Side-chain swaps in an antibody Fv against a phage HTH_XRE domain protein

The binder, an antibody Fv, covers a largely helical surface of an HTH_XRE domain-containing protein from an uncultured Caudovirales phage. Structures and binding outcomes throughout are a computer model's predictions, not measurements.

Target, possibly one domain of the protein: MRLSNAVGDTIRLLRTDRSLTLREVSERSKVSLGHLSEIEMGKKNASNEVLEAIAVGLDLSTTELIGEVHDYLKIYDYLKEN

Starting Fv: VH: QVQLQQSGAELAKPGASVNLSCKASGYDFDDYPLHWVKQRPGQGLEWIGYIFAFKDLTSYNQQFKDKATLTADKSSSTAYMQLSRLTYEDSSVYYCARARGFSLSGLFILAVWGTGTTVTVSS VL: DVLMTQIPLSLPVSLGDQASISCRSSQNLLDSNGSNRLEWYLQKPGQSPKLLIYKASKRASGVPDRFSGSGSGTDFTLKISRVEAEDLGVYYCFQSVQLPGTFGSGTKLEIK

Predicted complex (target, then binder):
Amino acid sequence: MRLSNAVGDTIRLLRTDRSLTLREVSERSKVSLGHLSEIEMGKKNASNEVLEAIAVGLDLSTTELIGEVHDYLKIYDYLKEN
Amino acid sequence: QVQLQQSGAELAKPGASVNLSCKASGYDFDDYPLHWVKQRPGQGLEWIGYIFAFKDLTSYNQQFKDKATLTADKSSSTAYMQLSRLTYEDSSVYYCARARGFSLSGLFILAVWGTGTTVTVSS
Amino acid sequence: DVLMTQIPLSLPVSLGDQASISCRSSQNLLDSNGSNRLEWYLQKPGQSPKLLIYKASKRASGVPDRFSGSGSGTDFTLKISRVEAEDLGVYYCFQSVQLPGTFGSGTKLEIK
Repeated sequence: MRLSNAVGDTIRLLRTDRSLTLREVSERSKVSLGHLSEIEMGKKNASNEVLEAIAVGLDLSTTELIGEVHDYLKIYDYLKEN
Repeated sequence: QVQLQQSGAELAKPGASVNLSCKASGYDFDDYPLHWVKQRPGQGLEWIGYIFAFKDLTSYNQQFKDKATLTADKSSSTAYMQLSRLTYEDSSVYYCARARGFSLSGLFILAVWGTGTTVTVSS
Repeated sequence: DVLMTQIPLSLPVSLGDQASISCRSSQNLLDSNGSNRLEWYLQKPGQSPKLLIYKASKRASGVPDRFSGSGSGTDFTLKISRVEAEDLGVYYCFQSVQLPGTFGSGTKLEIK
């Protein structure tokens, strides 16, 4: 799995688990709606600054967001191999 | 309130196929893997497989990979299991069950169970 | 496949008794994070199974504290400190350290 897809998938799952819309996260993070959408779809890599802003928009530290990406990758690899 | 409502009883002949449904409510269907479990009288419980609808990921118990096909309809929050080439040994109650979470630690903890569907295979 | 052996298969009790149910696995159930991948489920007569205990010892939401799980590795125990009528049914252990996940054969808790 490409890292950009794992990051995007993780952001979407965290957002939907919190019952937040793309617009709500866009407003909180100050990342445009279109840019956030492309990041969630894995079409663009988030810069370090954008990733930090998205973490704030999800009420997470950067460390917590990276931890969630790490956990997602582990589960995806497990499911694909088994 | 999290609920998994399963379709009604099925009566089928040997060699036929049936489709069982599991309609989820009270949570975001895409966020949680959904498992299927078989229960034959006197033979306990058998894990069939799961589906994670968000990425169309499925995993099957090897014993069921030629028997069961798992699909999902995200727009209706409904998971389906087709049982094919039915034999008398397929007569059972079939449960769907939602994982506790989308983490590796929660993936196989079956936190919420459906109502069950009885399948009877008879001539 | 991991074999899960439950003892006893049937456990007759009087209400108020302490009950103890054993589950043994053919393989170690510790995962790489040090957690035991062992759950307990209760199926009351005519009902679907319900999660009682996860990770060997953690009670699921709404489960009374008279239920306790213990053990590690290959030997696990579910205890009920004071059996009530609503506790009657069949108890199953389940492992997910190796696929396919497998259930024990069940222990029926019933009135003498």

H: and L: mark the binder's heavy and light chains, each numbered sequentially, and unprefixed residues belong to the target. At the start, CDR-H1 and CDR-H2 meet D9, R12, L13 and T16, while CDR-H2, CDR-H3 and CDR-L3 cover I75, Y76, Y78, L79 and N82. Each variant is made from and compared with the current lead, initially the starting Fv.

(1) H:F108->I, in CDR-H3, is predicted to impair binding. The phenylalanine packs against Y78, whereas the isoleucine variant has no reliable modelled pose. A branched aliphatic group may be a poor substitute for a flat ring against this tyrosine.

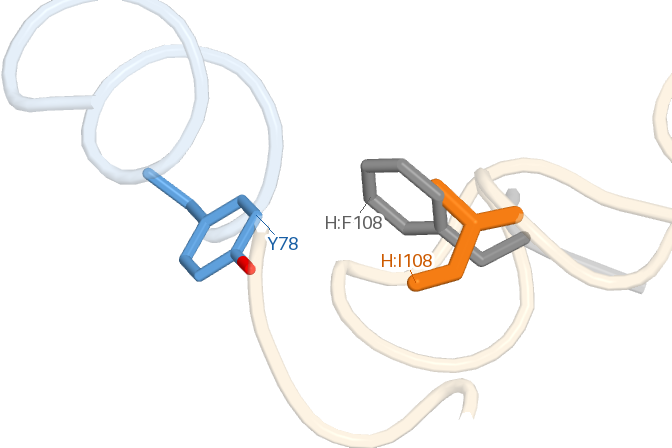
H:F108->I near Y78, overlaid on the earlier pose, with the old side chain gray, the new one orange and target residues blue. Here and below, any dashes link polar atoms that lie close in one sampled model; the discussion ignores those that don't recur across predictions.

(2) With H:S103->T, also in CDR-H3, the Fv is less likely to bind, by the model. The serine only grazes I75, and threonine leaves the binder's placement uncertain. The hydroxyl is retained, so the added methyl may disturb the loop.

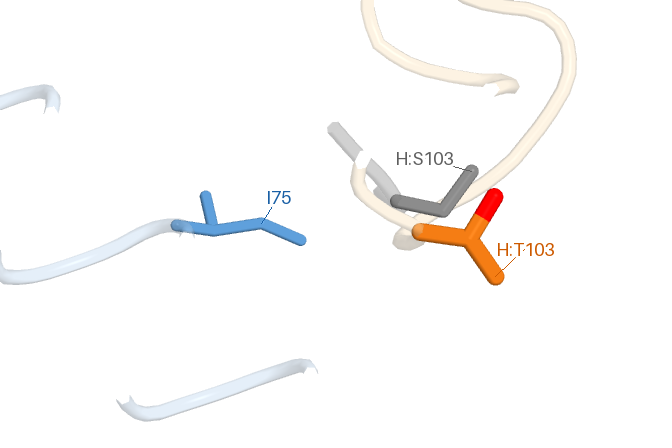
H:S103->T beside I75.

(3) Combining H:F54->N and H:L57->V in CDR-H2 with L:S96->H in CDR-L3 is predicted to diminish binding. In the lead, H:F54 lies against D9, R12 and L13, H:L57 rests on Y76 and L79, and L:S96 hardly reaches Y78. No dependable pose emerges for the variant. Shrinking both hydrophobic side chains is a plausible cause, but no swap is isolated.

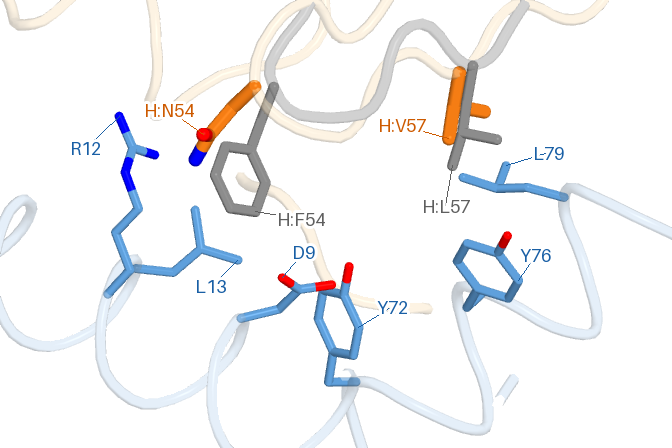
H:L57->V and H:F54->N overlaid on the earlier pose, with D9, R12, L13, Y72, Y76 and L79.

(4) Together, H:D31->W (CDR-H1), H:Y50->L (CDR-H2) and L:L99->I (CDR-L3) leave predicted binding about the same. Tryptophan trades the aspartate's hydrogen bond to T16 for packing on L13 and D17. H:L50 keeps the contact with L79, and L:I99 those with Y78 and N82, while H:S59 loses its hydrogen bond to the N82 backbone. Gains and losses may cancel, and the swaps are not kept.

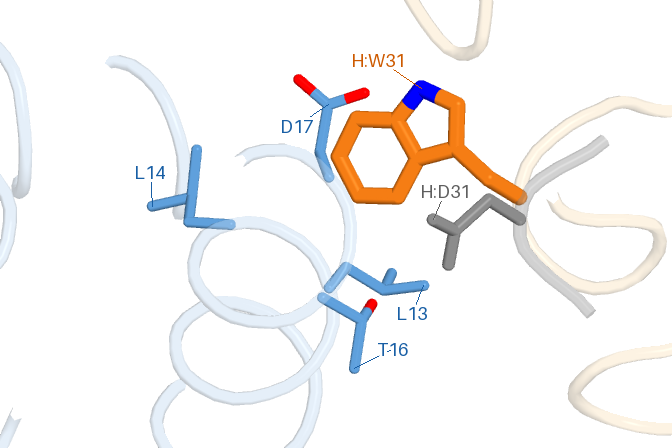
H:D31->W with L13, L14, T16 and D17.

(5) H:S103->V makes binding less likely, by the model. The serine's marginal contact with I75 gives way to an unresolved pose. Valine resembles threonine in shape but lacks the hydroxyl, suggesting that bulk is unwelcome here whether polar or not.

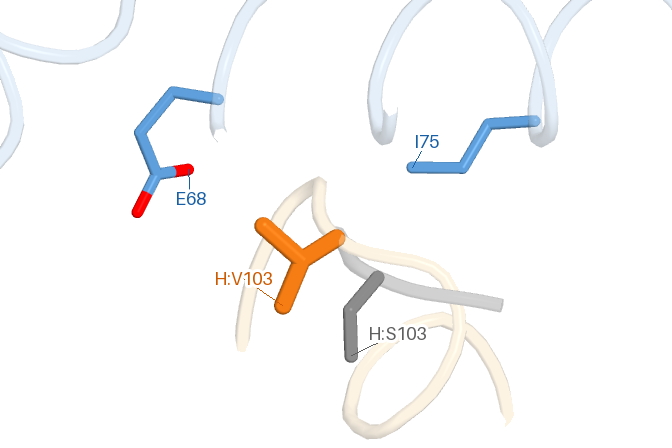
H:S103->V near E68 and I75.

(6) The swap H:S103->M is predicted to impair binding. In place of a light touch on I75, the model again finds no convincing arrangement. Methionine is unbranched, so branching cannot explain all three results, and a need for a small residue fits them better.

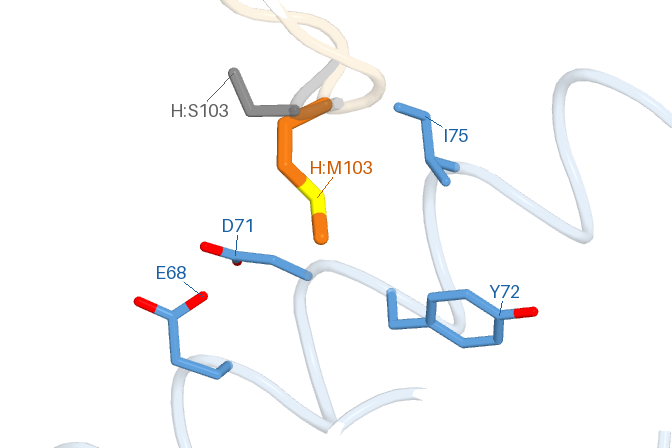
H:S103->M overlaid on the earlier pose, with E68, D71, Y72 and I75.

(7) H:Y32->Q (CDR-H1), H:K55->R (CDR-H2) and H:L107->R (CDR-H3) together are predicted to boost binding greatly, and this variant becomes the current lead. H:R107 exchanges the leucine's packing on I75 and L79 for salt bridges with E68 and D71. H:R55 preserves the lysine's salt bridge to D9 but packs on M1 instead of D9. H:Q32 brushes L13, T16 and D17, where tyrosine only brushed D17.

The pose also shifts. H:D31 now packs on T16, H:S59 moves from the N82 backbone onto L79, and the H:G101 backbone hydrogen-bonds to D17. H:F54 loses its packing on D9, and L:L99 leaves Y78. Pairing arginine with an acidic patch is an attractive explanation, although the credit belongs to the three swaps jointly.

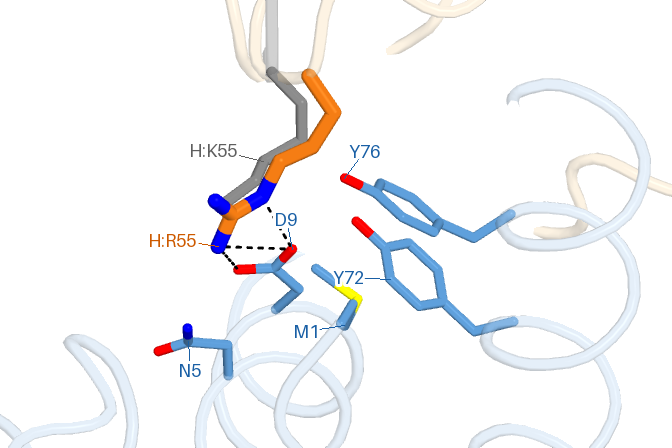
H:K55->R with M1, N5, D9, Y72 and Y76.

(8) H:L104->M, in CDR-H3, is predicted to diminish binding. Leucine now packs on both Y72 and I75, but methionine holds only Y72. The branched end of leucine probably spans this hydrophobic pair better than a slender, flexible chain.

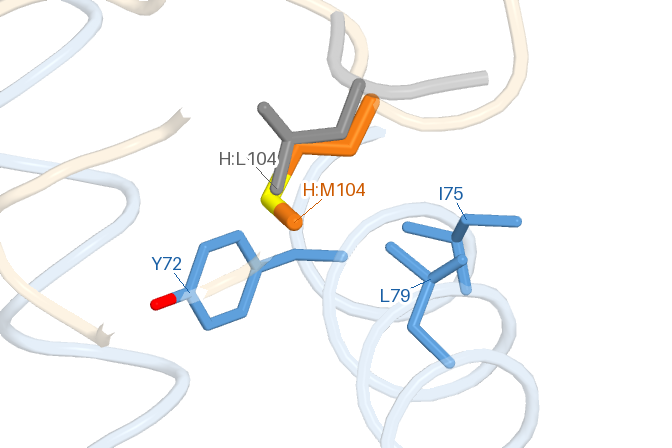
H:L104->M with Y72, I75 and L79.

(9) Carrying H:F52->L in CDR-H2, the Fv is more likely to bind, by the model, and the swap is kept. Both side chains pack on L13. The gains appear in CDR-H1, where H:D28 packs on T16, H:D31 on R12 and H:Q32 on D17. The smaller leucine may let that neighboring loop settle closer.

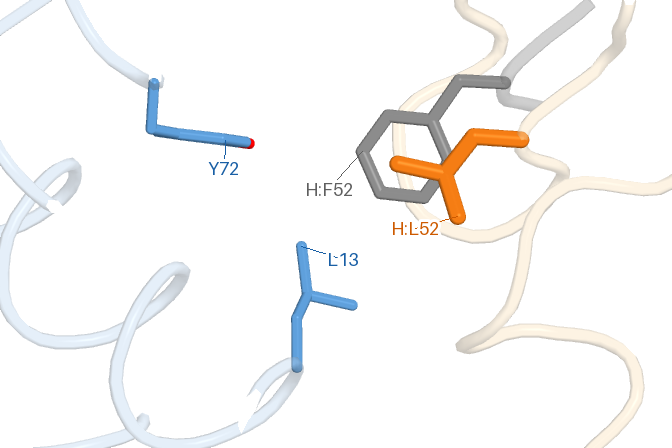
H:F52->L beside L13 and Y72.

(10) H:S105->K, in CDR-H3, is predicted to impair binding. Lysine retains the serine's packing on I75 and adds packing and a salt bridge with D71, so the contacts do not explain the result. It may compete with H:R107 for D71, or cost more to desolvate than it returns.

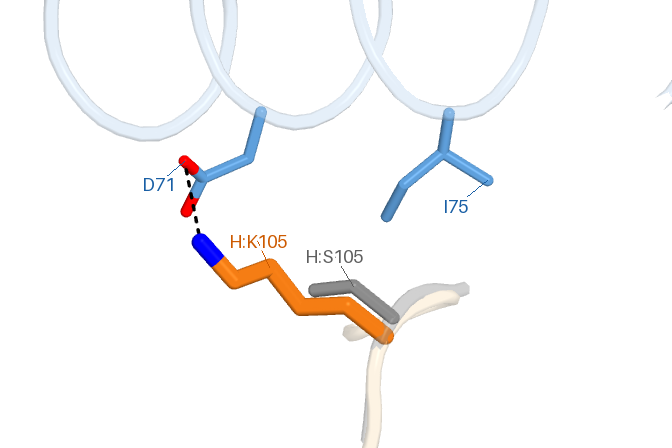
H:S105->K with D71 and I75.

(11) H:T58->I, in CDR-H2, is predicted to improve binding, and the variant takes over as the current lead. Threonine and isoleucine alike scarcely touch L79. Elsewhere, H:D31 gains a hydrogen bond to T16, H:F54 gains packing on L13, and the H:D56 backbone hydrogen-bonds to K80. The effect seems indirect, perhaps through the shape of the loop.

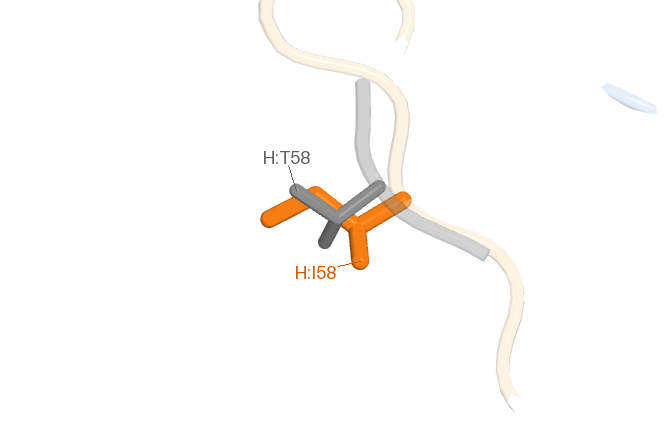
H:T58->I, with no target residue close enough to be drawn.

(12) A variant with H:P33->A (CDR-H1), H:L104->P (CDR-H3) and L:G101->A (CDR-L3) is far less likely to bind, by the model. Neither H:33 nor L:101 contacts the target steadily, before or after, and the new proline still packs on Y72 and I75. H:F102 gains packing on Y72 but loses its backbone hydrogen bond to D17, while H:D28 leaves T16 and H:Q32 no longer packs on D17. Each swap changes backbone freedom, so distorted loops are a plausible cause.

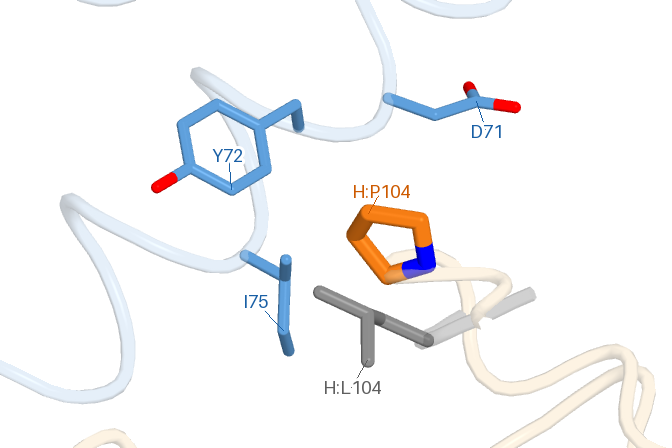
H:L104->P with D71, Y72 and I75.

(13) Predicted binding is essentially unchanged by H:L34->M in CDR-H1. Neither residue makes a lasting target contact, which may explain the tolerance. H:Y50 picks up packing on L79 without evident benefit, and the lead stands.

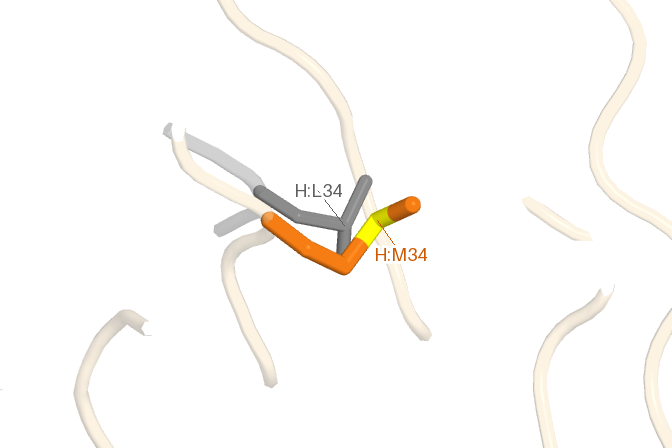
H:L34->M, with no target residue within drawing range.

(14) The CDR-H2 swaps H:F54->N, H:R55->H and H:S59->K are predicted to diminish binding sharply. In the lead, H:F54 covers D9, R12 and L13, and H:S59 rests on L79. H:R55 packs on M1 and Y76, pairs with D9 and hydrogen-bonds to K80 through its backbone. The variant cannot be placed reliably. Histidine is shorter than arginine and mostly neutral, so it is unlikely to sustain the salt bridge. H:F54->N also occurs in variant 3, making it suspect, but it is never tested alone.

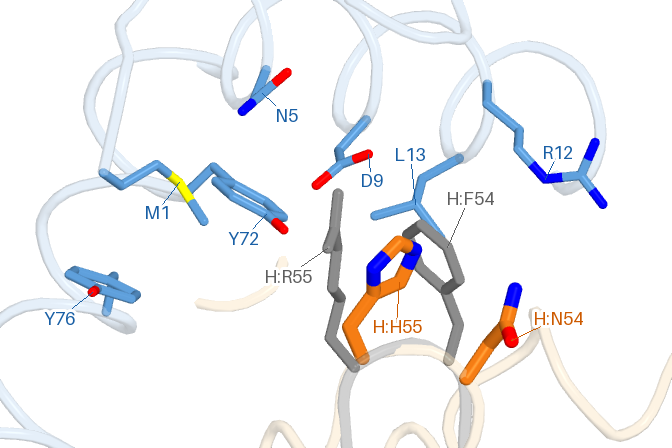
H:R55->H and H:F54->N with M1, N5, D9, R12, L13, Y72 and Y76.

(15) On its own, H:L104->P is predicted to impair binding. The leucine's packing on Y72 and I75 dwindles to glancing contact, and the H:F102 backbone again loses its hydrogen bond to D17. Proline probably both underfills the site and bends the loop. The decline is smaller than in variant 12, suggesting that one or both of the other swaps there also contribute.

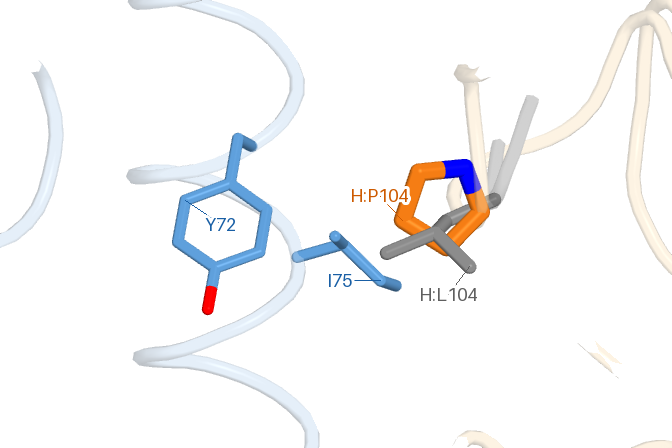
H:L104->P beside Y72 and I75.

The best design overall is variant 11, which carries H:Y32->Q, H:F52->L, H:K55->R, H:T58->I and H:L107->R. It has a confidently modelled interface and is predicted to bind far better than the starting Fv.

Final Fv: VH: QVQLQQSGAELAKPGASVNLSCKASGYDFDDQPLHWVKQRPGQGLEWIGYILAFRDLISYNQQFKDKATLTADKSSSTAYMQLSRLTYEDSSVYYCARARGFSLSGRFILAVWGTGTTVTVSS VL: DVLMTQIPLSLPVSLGDQASISCRSSQNLLDSNGSNRLEWYLQKPGQSPKLLIYKASKRASGVPDRFSGSGSGTDFTLKISRVEAEDLGVYYCFQSVQLPGTFGSGTKLEIK

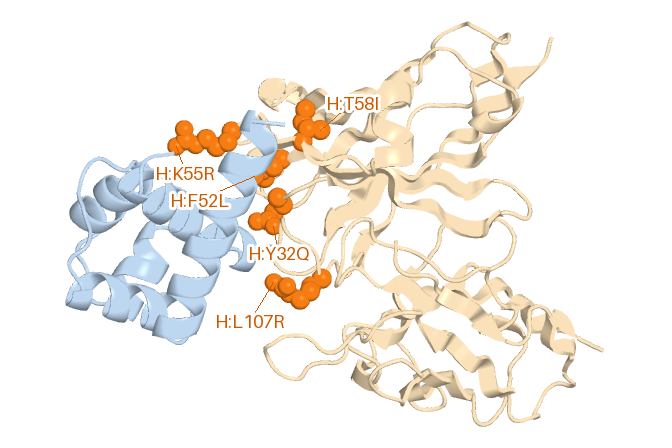
The final complex, with the target pale blue, the binder pale orange and side chains that differ from the start as orange spheres.

The predictions favor a heavy-chain interface with hydrophobic packing flanked by complementary charges. Target L13 takes nonpolar side chains from H:L52, H:F54 and H:F102, with leucine preferred to phenylalanine at H:52. Y72 and I75 favor leucine at H:104, and H:L57 covers Y76 and K80. The acidic D9, D17 and D71 pair with H:R55, H:R98 and H:R107, respectively. In CDR-H1, H:D31 engages R12 and T16, and H:Q32 hydrogen-bonds to the L13 backbone. Isoleucine at H:58 appears to help indirectly. Among these positions, only H:52, H:58 and H:104 are tested singly.

The predictions disfavor methionine or proline at H:104, lysine at H:105 despite its salt bridge, and, in the starting pose, larger residues at H:103 or isoleucine at H:108. They also argue against combinations that strip the ring from H:54, or that reshape the loops and break the backbone hydrogen bond to D17.